Engineer: The binder covers a largely helical surface, mixing acidic and hydrophobic side chains, on a CdiI immunity protein domain-containing protein from Bradyrhizobium.

The target sequence: MATPYGKIDFETEALKIYETDERERLFAGAYERFPGYQGAQMIDALDYIMDGFEQSFASKYTEGDWLAISEQLADHVHNGLT

The starting antibody Fv: VH: QVQLVQSGAEVKKPGSSVKVSCKASGGTFYKLAISWVRQAPGQGLEWMGWISIRFRLTNYAQKFQGRVIITADESSNTAYMELNSLKSEDTAVYYCAKLLKVADDSGDNISYTALDIWGQGTMVTVSS VL: DIVLTQTPLSLPVSLGDQASISCRSSQSLVNVYGDDLLHWYLQKPGQSPKLLIYKASNRASGVPDRFSGSGSGTDFTLKISRVEAEDLGVYFCSQDDNNLRATFGAGTKLELK

A model of the two together, with the target as the first chain:
Amino acid sequence: MATPYGKIDFETEALKIYETDERERLFAGAYERFPGYQGAQMIDALDYIMDGFEQSFASKYTEGDWLAISEQLADHVHNGLT
Amino acid sequence: QVQLVQSGAEVKKPGSSVKVSCKASGGTFYKLAISWVRQAPGQGLEWMGWISIRFRLTNYAQKFQGRVIITADESSNTAYMELNSLKSEDTAVYYCAKLLKVADDSGDNISYTALDIWGQGTMVTVSS
Amino acid sequence: DIVLTQTPLSLPVSLGDQASISCRSSQSLVNVYGDDLLHWYLQKPGQSPKLLIYKASNRASGVPDRFSGSGSGTDFTLKISRVEAEDLGVYFCSQDDNNLRATFGAGTKLELK
């Protein structure tokens, strides 16, 4: 979502992306591939989910905007897995 | 492609702290995981900890727990290792190194292992 | 608490020799994915370590095919089919457990006779 001056509110945009149907699909996929989520497996599961969101959404933004969005999105993903 | 360039040598007194920087280029910084490894003169390699930059998650060797802080600054593409309460035994070359991401044989699962790109090292000398 | 024991600690060679270095682990290094998490590094004098072999047998990018790794579980070997001058230095084996917590062997110095 852009501001009145054409800038994206990155916190709001990250939440929009997180609340799509992709969340359920990606979390289910991570659970299937990395059961247990311990140690390095937790980082692998988190990366799997973030890479999936990136694959589905990053092309809709500039590289700089995606970087800012993904920073906020990573917090949602981490909180959701733990 | 990824390159890691570390800050210059430091001479410190016992009881002080040092903060070594590790600037990354040639890749996507927030997707990196960085380990810190040290080597005392004439000695082997000793792992200190790692950071997953994307998630700001750290893991420290028990020996350094409470004395080491590993951080990253995405705006400058730089990771940092701070070691507090220095002793003469902390005299060493300190390396940052990137964890390698590899796919399994199927290509479906990607995980971290090993240290494929190393910084040039930072000599820290602790003496009175 | 995983201990890696390298043998020999010093390996004198002539250029062109075959060299073989052993690394033995106190515990199995197979992770939850079925991979042997044993890696080999070369450190030349005054330089940073360089990754040679990861996951027991995979050569890192740019590593010549005269380097090969083998072994599984607890016993691992690095072989150099024809030692060149650029191969001299200290070889370390390393493991990373399911938490990416690395430990290193003590090193094997490959040096000229």

Analyst: Every structure and outcome here is computed rather than measured. HC and LC mark the binder's heavy and light chains, each numbered sequentially; unmarked residues are the target's.

Engineer: HC Ala33, in CDR-H1, has no steady contact. Your verdict on HC A33I: tighter, looser or the same?

Analyst: Tighter, by prediction, making it the running best. The isoleucine reaches Ile43, probably covering hydrophobic surface that alanine is too short to touch.

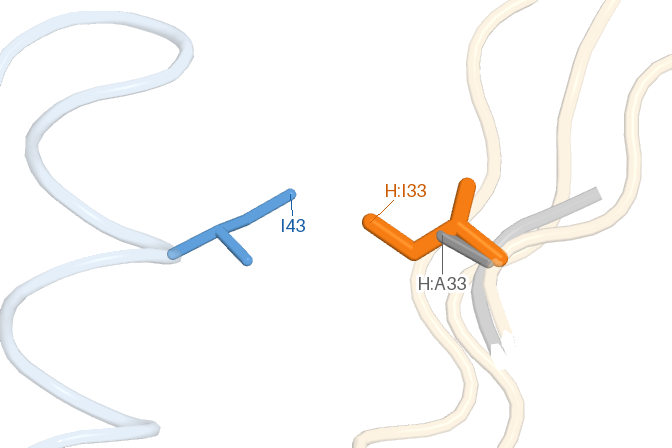
HC A33I beside Ile43, with the old side chain gray, the new orange and the target blue. Here and below, any dashes link polar atoms that lie close in one sampled model; the text follows the consensus of the predictions, so the two can differ.

Engineer: In CDR-H2, HC Arg54 forms salt bridges with Asp47, Asp51 and Glu54; HC Phe55 lies against Leu46, Asp47, Met50 and Ala74; HC Arg56 pairs with Asp75. In CDR-H3, HC Tyr112 touches Ile43 and hydrogen-bonds to Asp47. Is HC R54W/F55I/R56Y/Y112R likely to hurt?

Analyst: Yes, it is predicted to. Tryptophan takes over the hydrophobic patch and HC Arg112 pairs with Asp47, apparently too little to repay the lost CDR-H2 salt bridges.

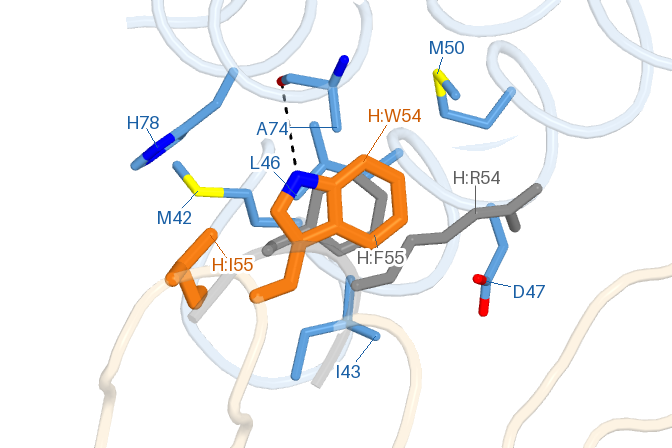
HC R54W/F55I near Leu46, Met50, Ala74 and His78.

Engineer: HC F55D/R56S/L57R/Y112F revisits three of those positions and replaces HC Leu57, which rests against His78. Would it bind any differently?

Analyst: Yes, far more weakly in the model, and in another pose, with HC Arg57 pairing with Glu54 and Glu63. Aspartate probably suits the acid-flanked hydrophobic patch poorly.

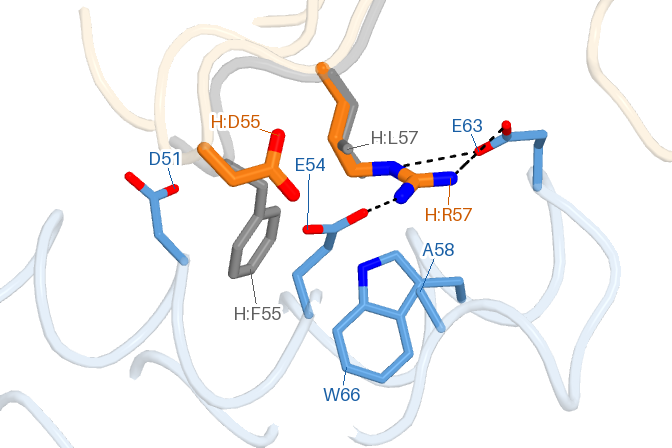
HC F55D/L57R near Glu54, Glu63 and Trp66, with the old binder laid onto the new pose.

Engineer: HC Tyr30, in CDR-H1, hydrogen-bonds to Glu54 and touches Leu67. Tighter, looser or the same with HC Y30R?

Analyst: About the same predicted binding. Arginine keeps Leu67 and forms a salt bridge with Glu54, seemingly an even trade.

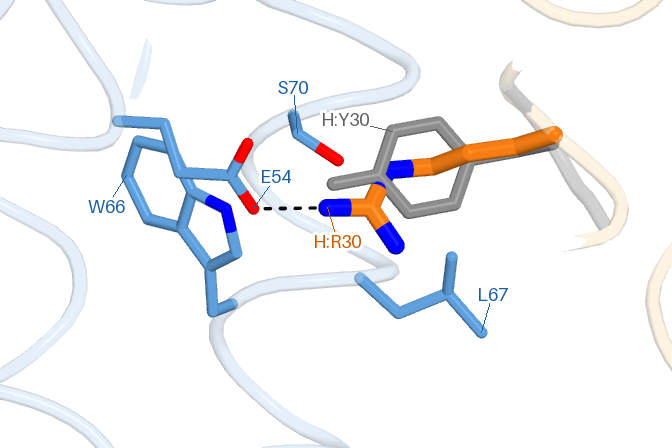
HC Y30R near Glu54 and Leu67.

Engineer: Would HC F55E/R56N/Y112M hurt, replacing the ring on the hydrophobic patch, Asp75's partner and a hydrogen-bond donor to Asp47?

Analyst: Yes, a large loss is predicted. Glutamate touches Leu46 but sits near Asp47, suggesting repulsion. The Asp75 salt bridge and the tyrosine's hydrogen bond also disappear.

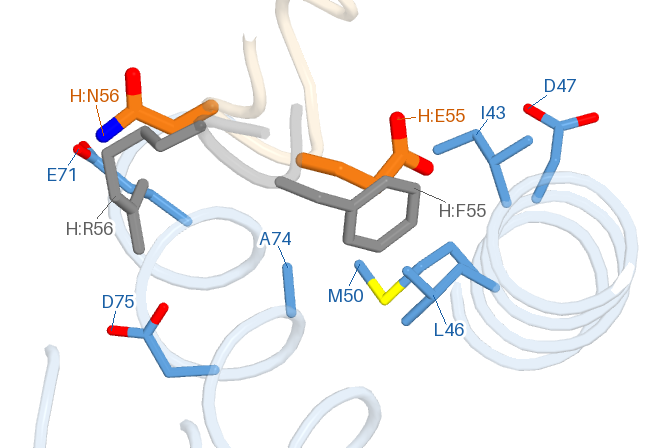
HC F55E/R56N near Leu46, Asp47 and Asp75.

Engineer: LC Asn99, in CDR-L3, grazes Gly39 and Ala40. Does LC N99D change binding?

Analyst: No, essentially no change is predicted. Aspartate stays just as peripheral, and a new salt bridge between HC Asp108 and Arg33 brings no evident benefit.

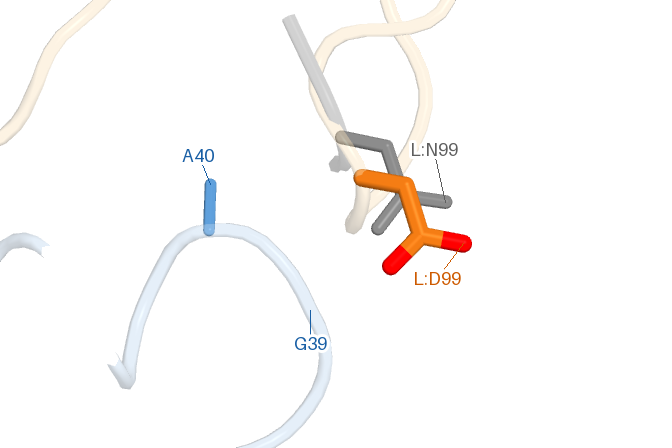
LC N99D beside Gly39 and Ala40.

Engineer: In CDR-H3, HC Asn109 brushes Arg33 and HC Ile110 brushes Asp44; LC Leu29, in CDR-L1, has no steady contact. Your verdict on HC N109Q/I110Y with LC L29S?

Analyst: Tighter in the model, so these join HC A33I in the running best. Glutamine settles against Arg33, tyrosine skims Phe34 and Asp44, and serine finds no partner. Longer reach may help, though no substitution is isolated.

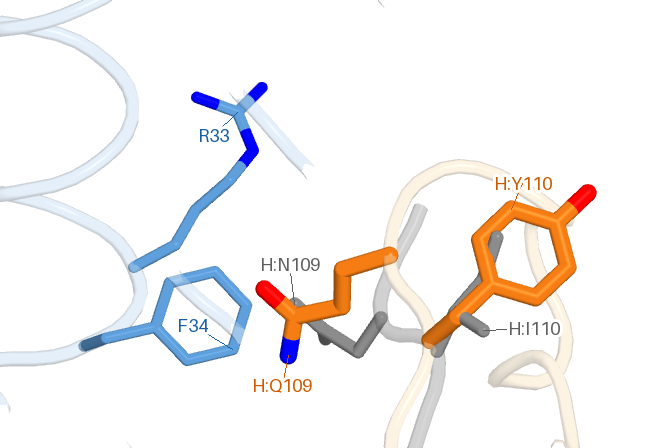
HC N109Q/I110Y beside Arg33 and Phe34.

Engineer: HC D108I/Q109N/Y110I with LC N99D reverses both CDR-H3 substitutions and replaces HC Asp108, which grazes Arg33. Is that harmful?

Analyst: Yes, predicted binding weakens. Neither HC Ile108 nor HC Asn109 holds the target, so losing Arg33 is a plausible cause.

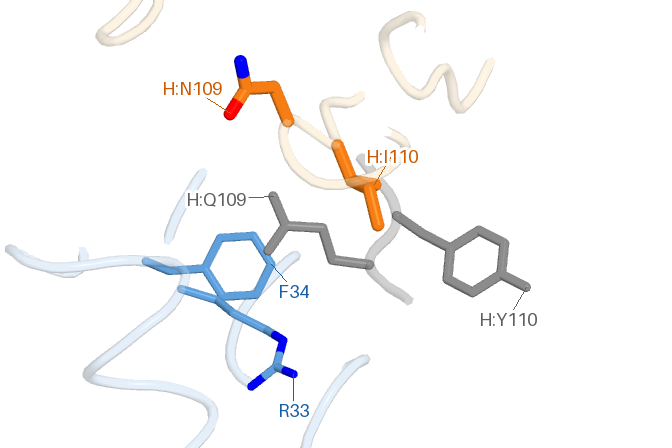
HC Q109N/Y110I beside Arg33 and Phe34.

Engineer: HC Arg56 now only skims Glu71, LC Tyr33 in CDR-L1 touches Phe34, and LC Asn99 remains peripheral. Any difference with HC R56G and LC Y33F/N99D?

Analyst: Essentially none is predicted. Phenylalanine keeps Phe34 and aspartate hydrogen-bonds to Gly39's backbone, while HC Ile33 loses Ile43. The arginine and the tyrosine hydroxyl look dispensable here.

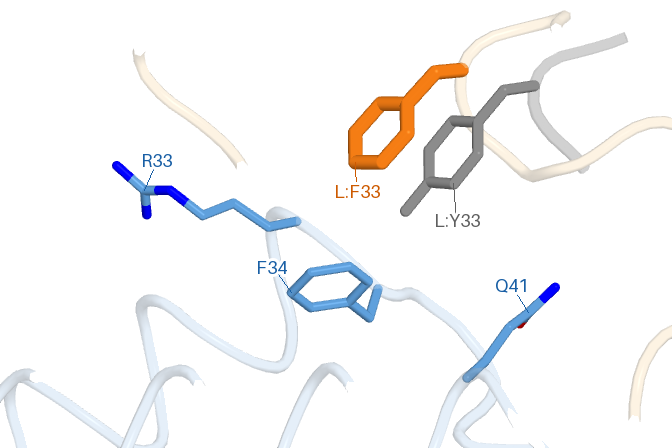
LC Y33F near Phe34 and Gln41.

Engineer: HC I33L/L57I/Q109N/Y110E alters contacts with Ile43, His78, Arg33 and, faintly, Phe34 and Asp44. Tighter, looser or the same?

Analyst: About the same, as modelled. All those contacts survive, probably because three substitutions are conservative and the glutamate hardly meets the target.

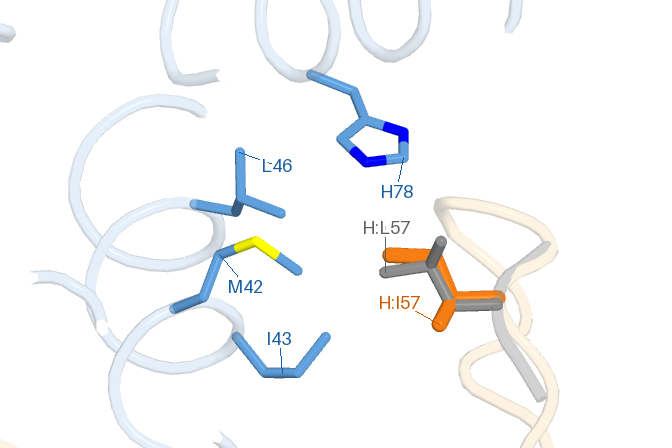
HC L57I near Ile43 and His78.

Engineer: LC Val32 touches Gln41 and LC Leu100 touches Ala40. Would LC V32I/L100R hurt, combined with HC D108G/Q109D beside Arg33?

Analyst: Yes, that is the prediction. LC Arg100 pairs with Asp44, and LC Ile32 and HC Tyr110 gain packing. But HC Asp109 lets go of Arg33, and HC Ile33 and HC Tyr112 leave Ile43, which may outweigh the gains.

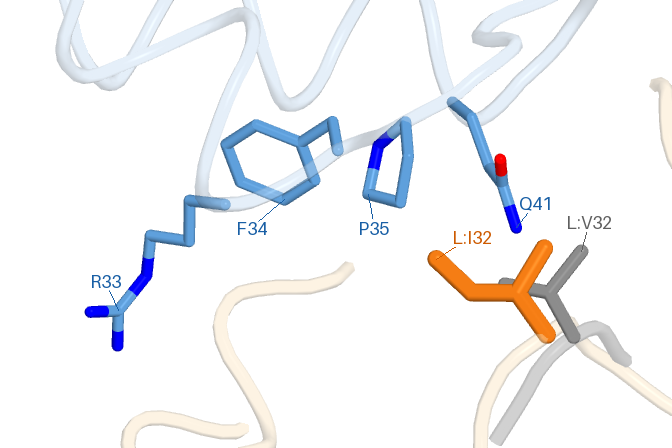
LC V32I near Phe34 and Gln41.

Engineer: HC Y30R/R56G with LC L100Y replaces residues meeting Glu54, Leu67, Ala40 and, lightly, Glu71. Would it bind differently?

Analyst: Yes, more weakly by prediction. LC Tyr100 hydrogen-bonds to Ala40's backbone and Asp44 and touches Ile43. Yet HC Arg30 misses Glu54, and HC Ile33 and HC Tyr112 again lose Ile43, possibly a poor exchange.

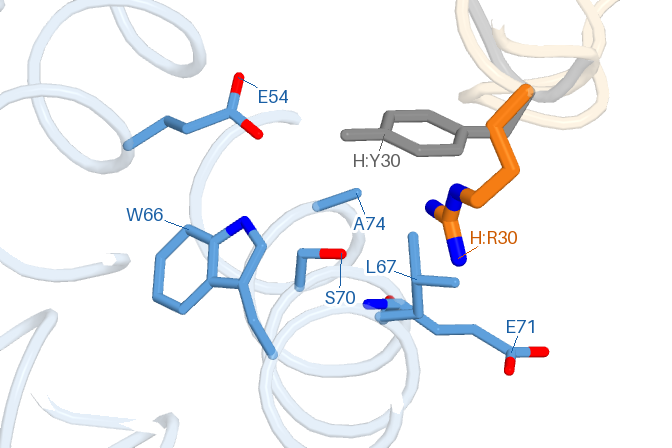
HC Y30R near Glu54, Leu67 and Glu71.

Engineer: Your verdict on HC R54Y alone, where arginine bridges Asp47, Asp51 and Glu54 and lies against Met50?

Analyst: Far looser in the model. Tyrosine touches Met50, Ser70 and Ala74, but the salt bridges vanish, as does HC Tyr30's bond to Glu54. Packing apparently cannot replace positive charge at this acidic cluster.

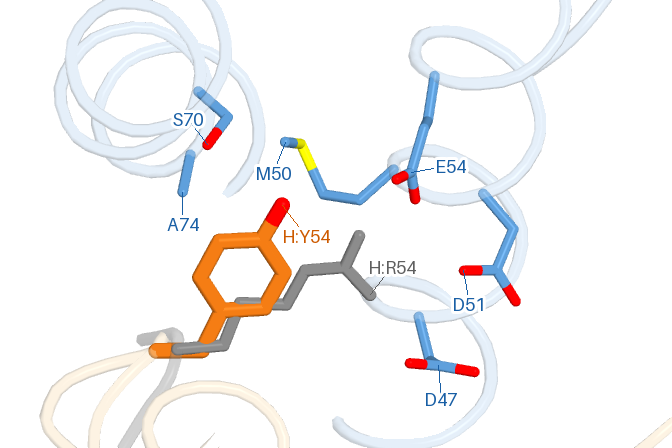
HC R54Y near Asp47, Met50, Asp51 and Glu54.

Engineer: Is HC R54L/F55S/Y112S likely to hurt, given the old contacts with the acidic cluster, hydrophobic patch and Ile43?

Analyst: Yes, severely, the prediction says. Leucine occupies the patch, HC Ser55 only grazes the target and HC Ser112 loses contact. Lost charge pairing and aromatic packing probably both contribute.

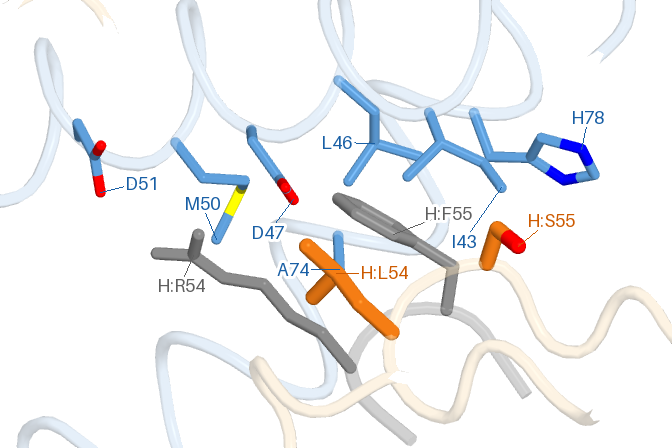
HC R54L/F55S near Leu46, Met50 and Ala74.

Engineer: HC Lys101, in CDR-H3, pairs with Asp47 and Asp51. HC R54K/L57I/K101R/Y110H replaces it, the cluster's arginine, the leucine on His78 and the tyrosine near Phe34. Any difference?

Analyst: Yes, far weaker predicted binding. HC Arg101 keeps both partners, but HC Lys54 bridges only to Asp47 and HC Ile57 leaves His78. Arginine's broad guanidinium group may span the cluster as lysine cannot, though this design doesn't isolate that.

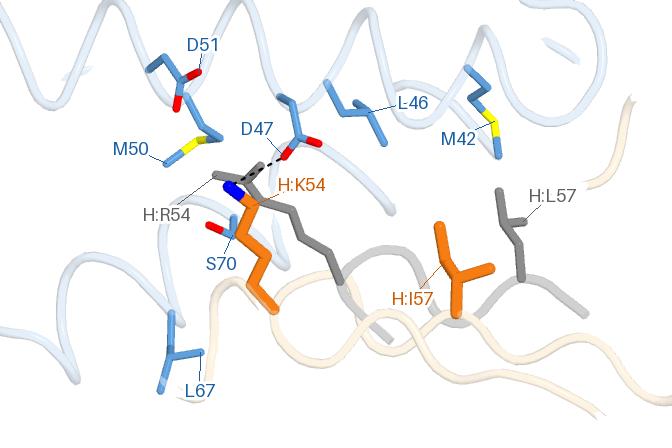
HC R54K/L57I near Leu46, Asp47 and Asp51.

Engineer: HC Trp50, in CDR-H2, touches Ile43. HC W50Y/R54H/L57T/Y112N also changes partners of the acidic cluster and His78. Tighter, looser or the same?

Analyst: Far looser, as computed. HC Tyr50 keeps Ile43, but histidine holds only Met50, and threonine and asparagine find no steady partner. The missing salt bridges are again a likely factor.

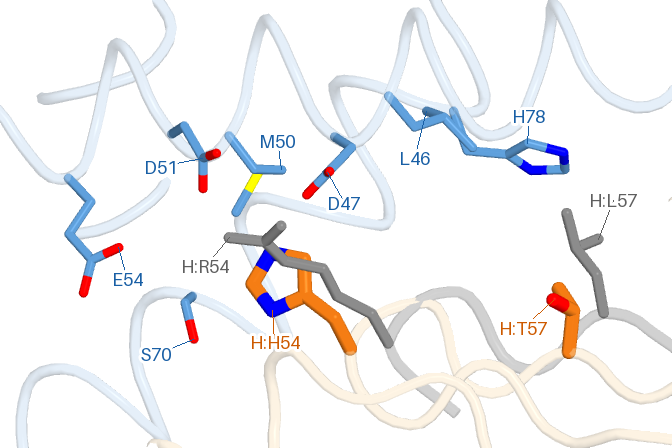
HC R54H/L57T near Asp47, Met50 and His78.

Engineer: HC Tyr30 meets Glu54 and Leu67, and LC Tyr33 meets Phe34; LC Asn58 and LC Ala60, in CDR-L2, lack steady contacts. Would HC Y30R with LC Y33F/N58D/A60D hurt?

Analyst: No, it is predicted to help, and becomes the running best. HC Arg30 pairs with Glu54 and LC Phe33 touches Gln41, while neither aspartate engages. HC Asp108, HC Tyr110 and HC Ser111 gain contacts with Arg33, Phe34 and Asp44, respectively, though others lapse, including HC Trp50's with Ile43. That rearrangement may help, but the contacts single out no substitution.

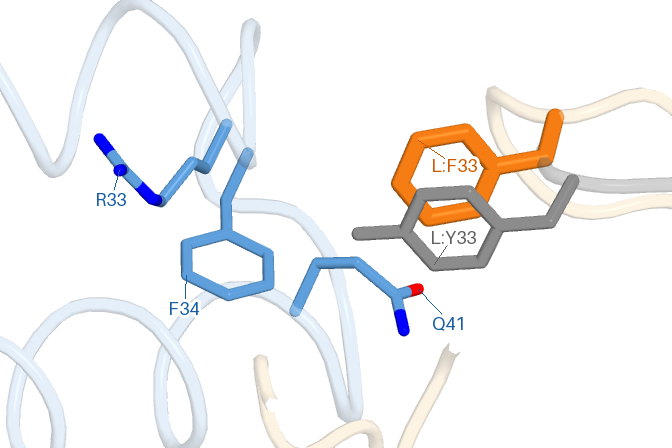
LC Y33F near Arg33, Phe34 and Gln41.

Engineer: HC Leu57 still rests against His78. Would HC L57A bind differently?

Analyst: Yes, more weakly in the model. Alanine scarcely reaches His78, suggesting that leucine's bulk matters.

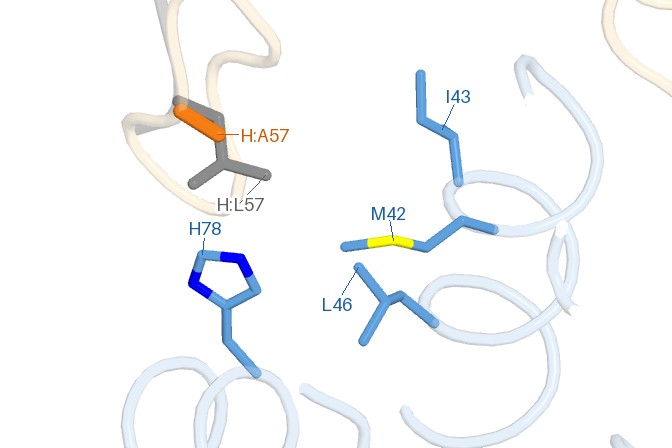
HC L57A near Leu46 and His78.

Engineer: Which design is best overall?

Analyst: The one carrying HC Y30R/A33I/N109Q/I110Y and LC L29S/Y33F/N58D/A60D, predicted to bind far better than the start, with a confidently modelled interface.

Its sequence: VH: QVQLVQSGAEVKKPGSSVKVSCKASGGTFRKLIISWVRQAPGQGLEWMGWISIRFRLTNYAQKFQGRVIITADESSNTAYMELNSLKSEDTAVYYCAKLLKVADDSGDQYSYTALDIWGQGTMVTVSS VL: DIVLTQTPLSLPVSLGDQASISCRSSQSSVNVFGDDLLHWYLQKPGQSPKLLIYKASDRDSGVPDRFSGSGSGTDFTLKISRVEAEDLGVYFCSQDDNNLRATFGAGTKLELK

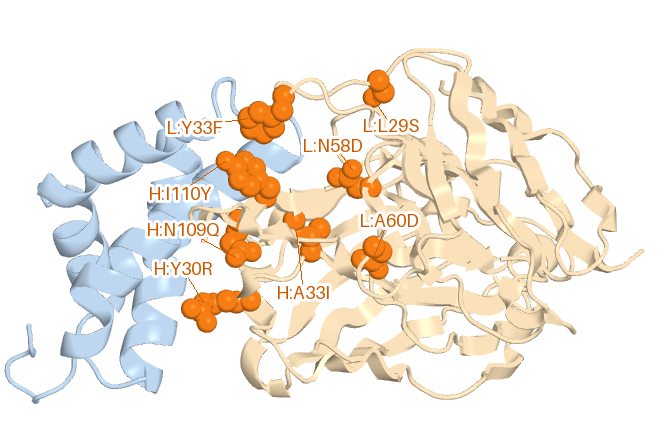
The final complex, target pale blue and binder pale orange, with side chains that differ from the start as orange spheres.

Engineer: What does this target want from a binder?

Analyst: The predictions favor positive charge facing Asp47, Asp51 and Glu54, above all HC Arg54, supported by HC Arg30, HC Lys31 and HC Lys101. Alongside, they favor sizeable hydrophobic side chains: HC Phe55 on Leu46, Met50 and Ala74, HC Ile33 on Ile43, and HC Leu57 on His78. The edge near Arg33 and Phe34 accepts more variety, though keeping CDR-H3 against Arg33 appears useful. They disfavor replacing HC Arg54 or trimming HC Leu57 to alanine and, judging from combined substitutions, putting an acid in place of HC Phe55 or giving up heavy-chain packing on Ile43 for new light-chain bonds.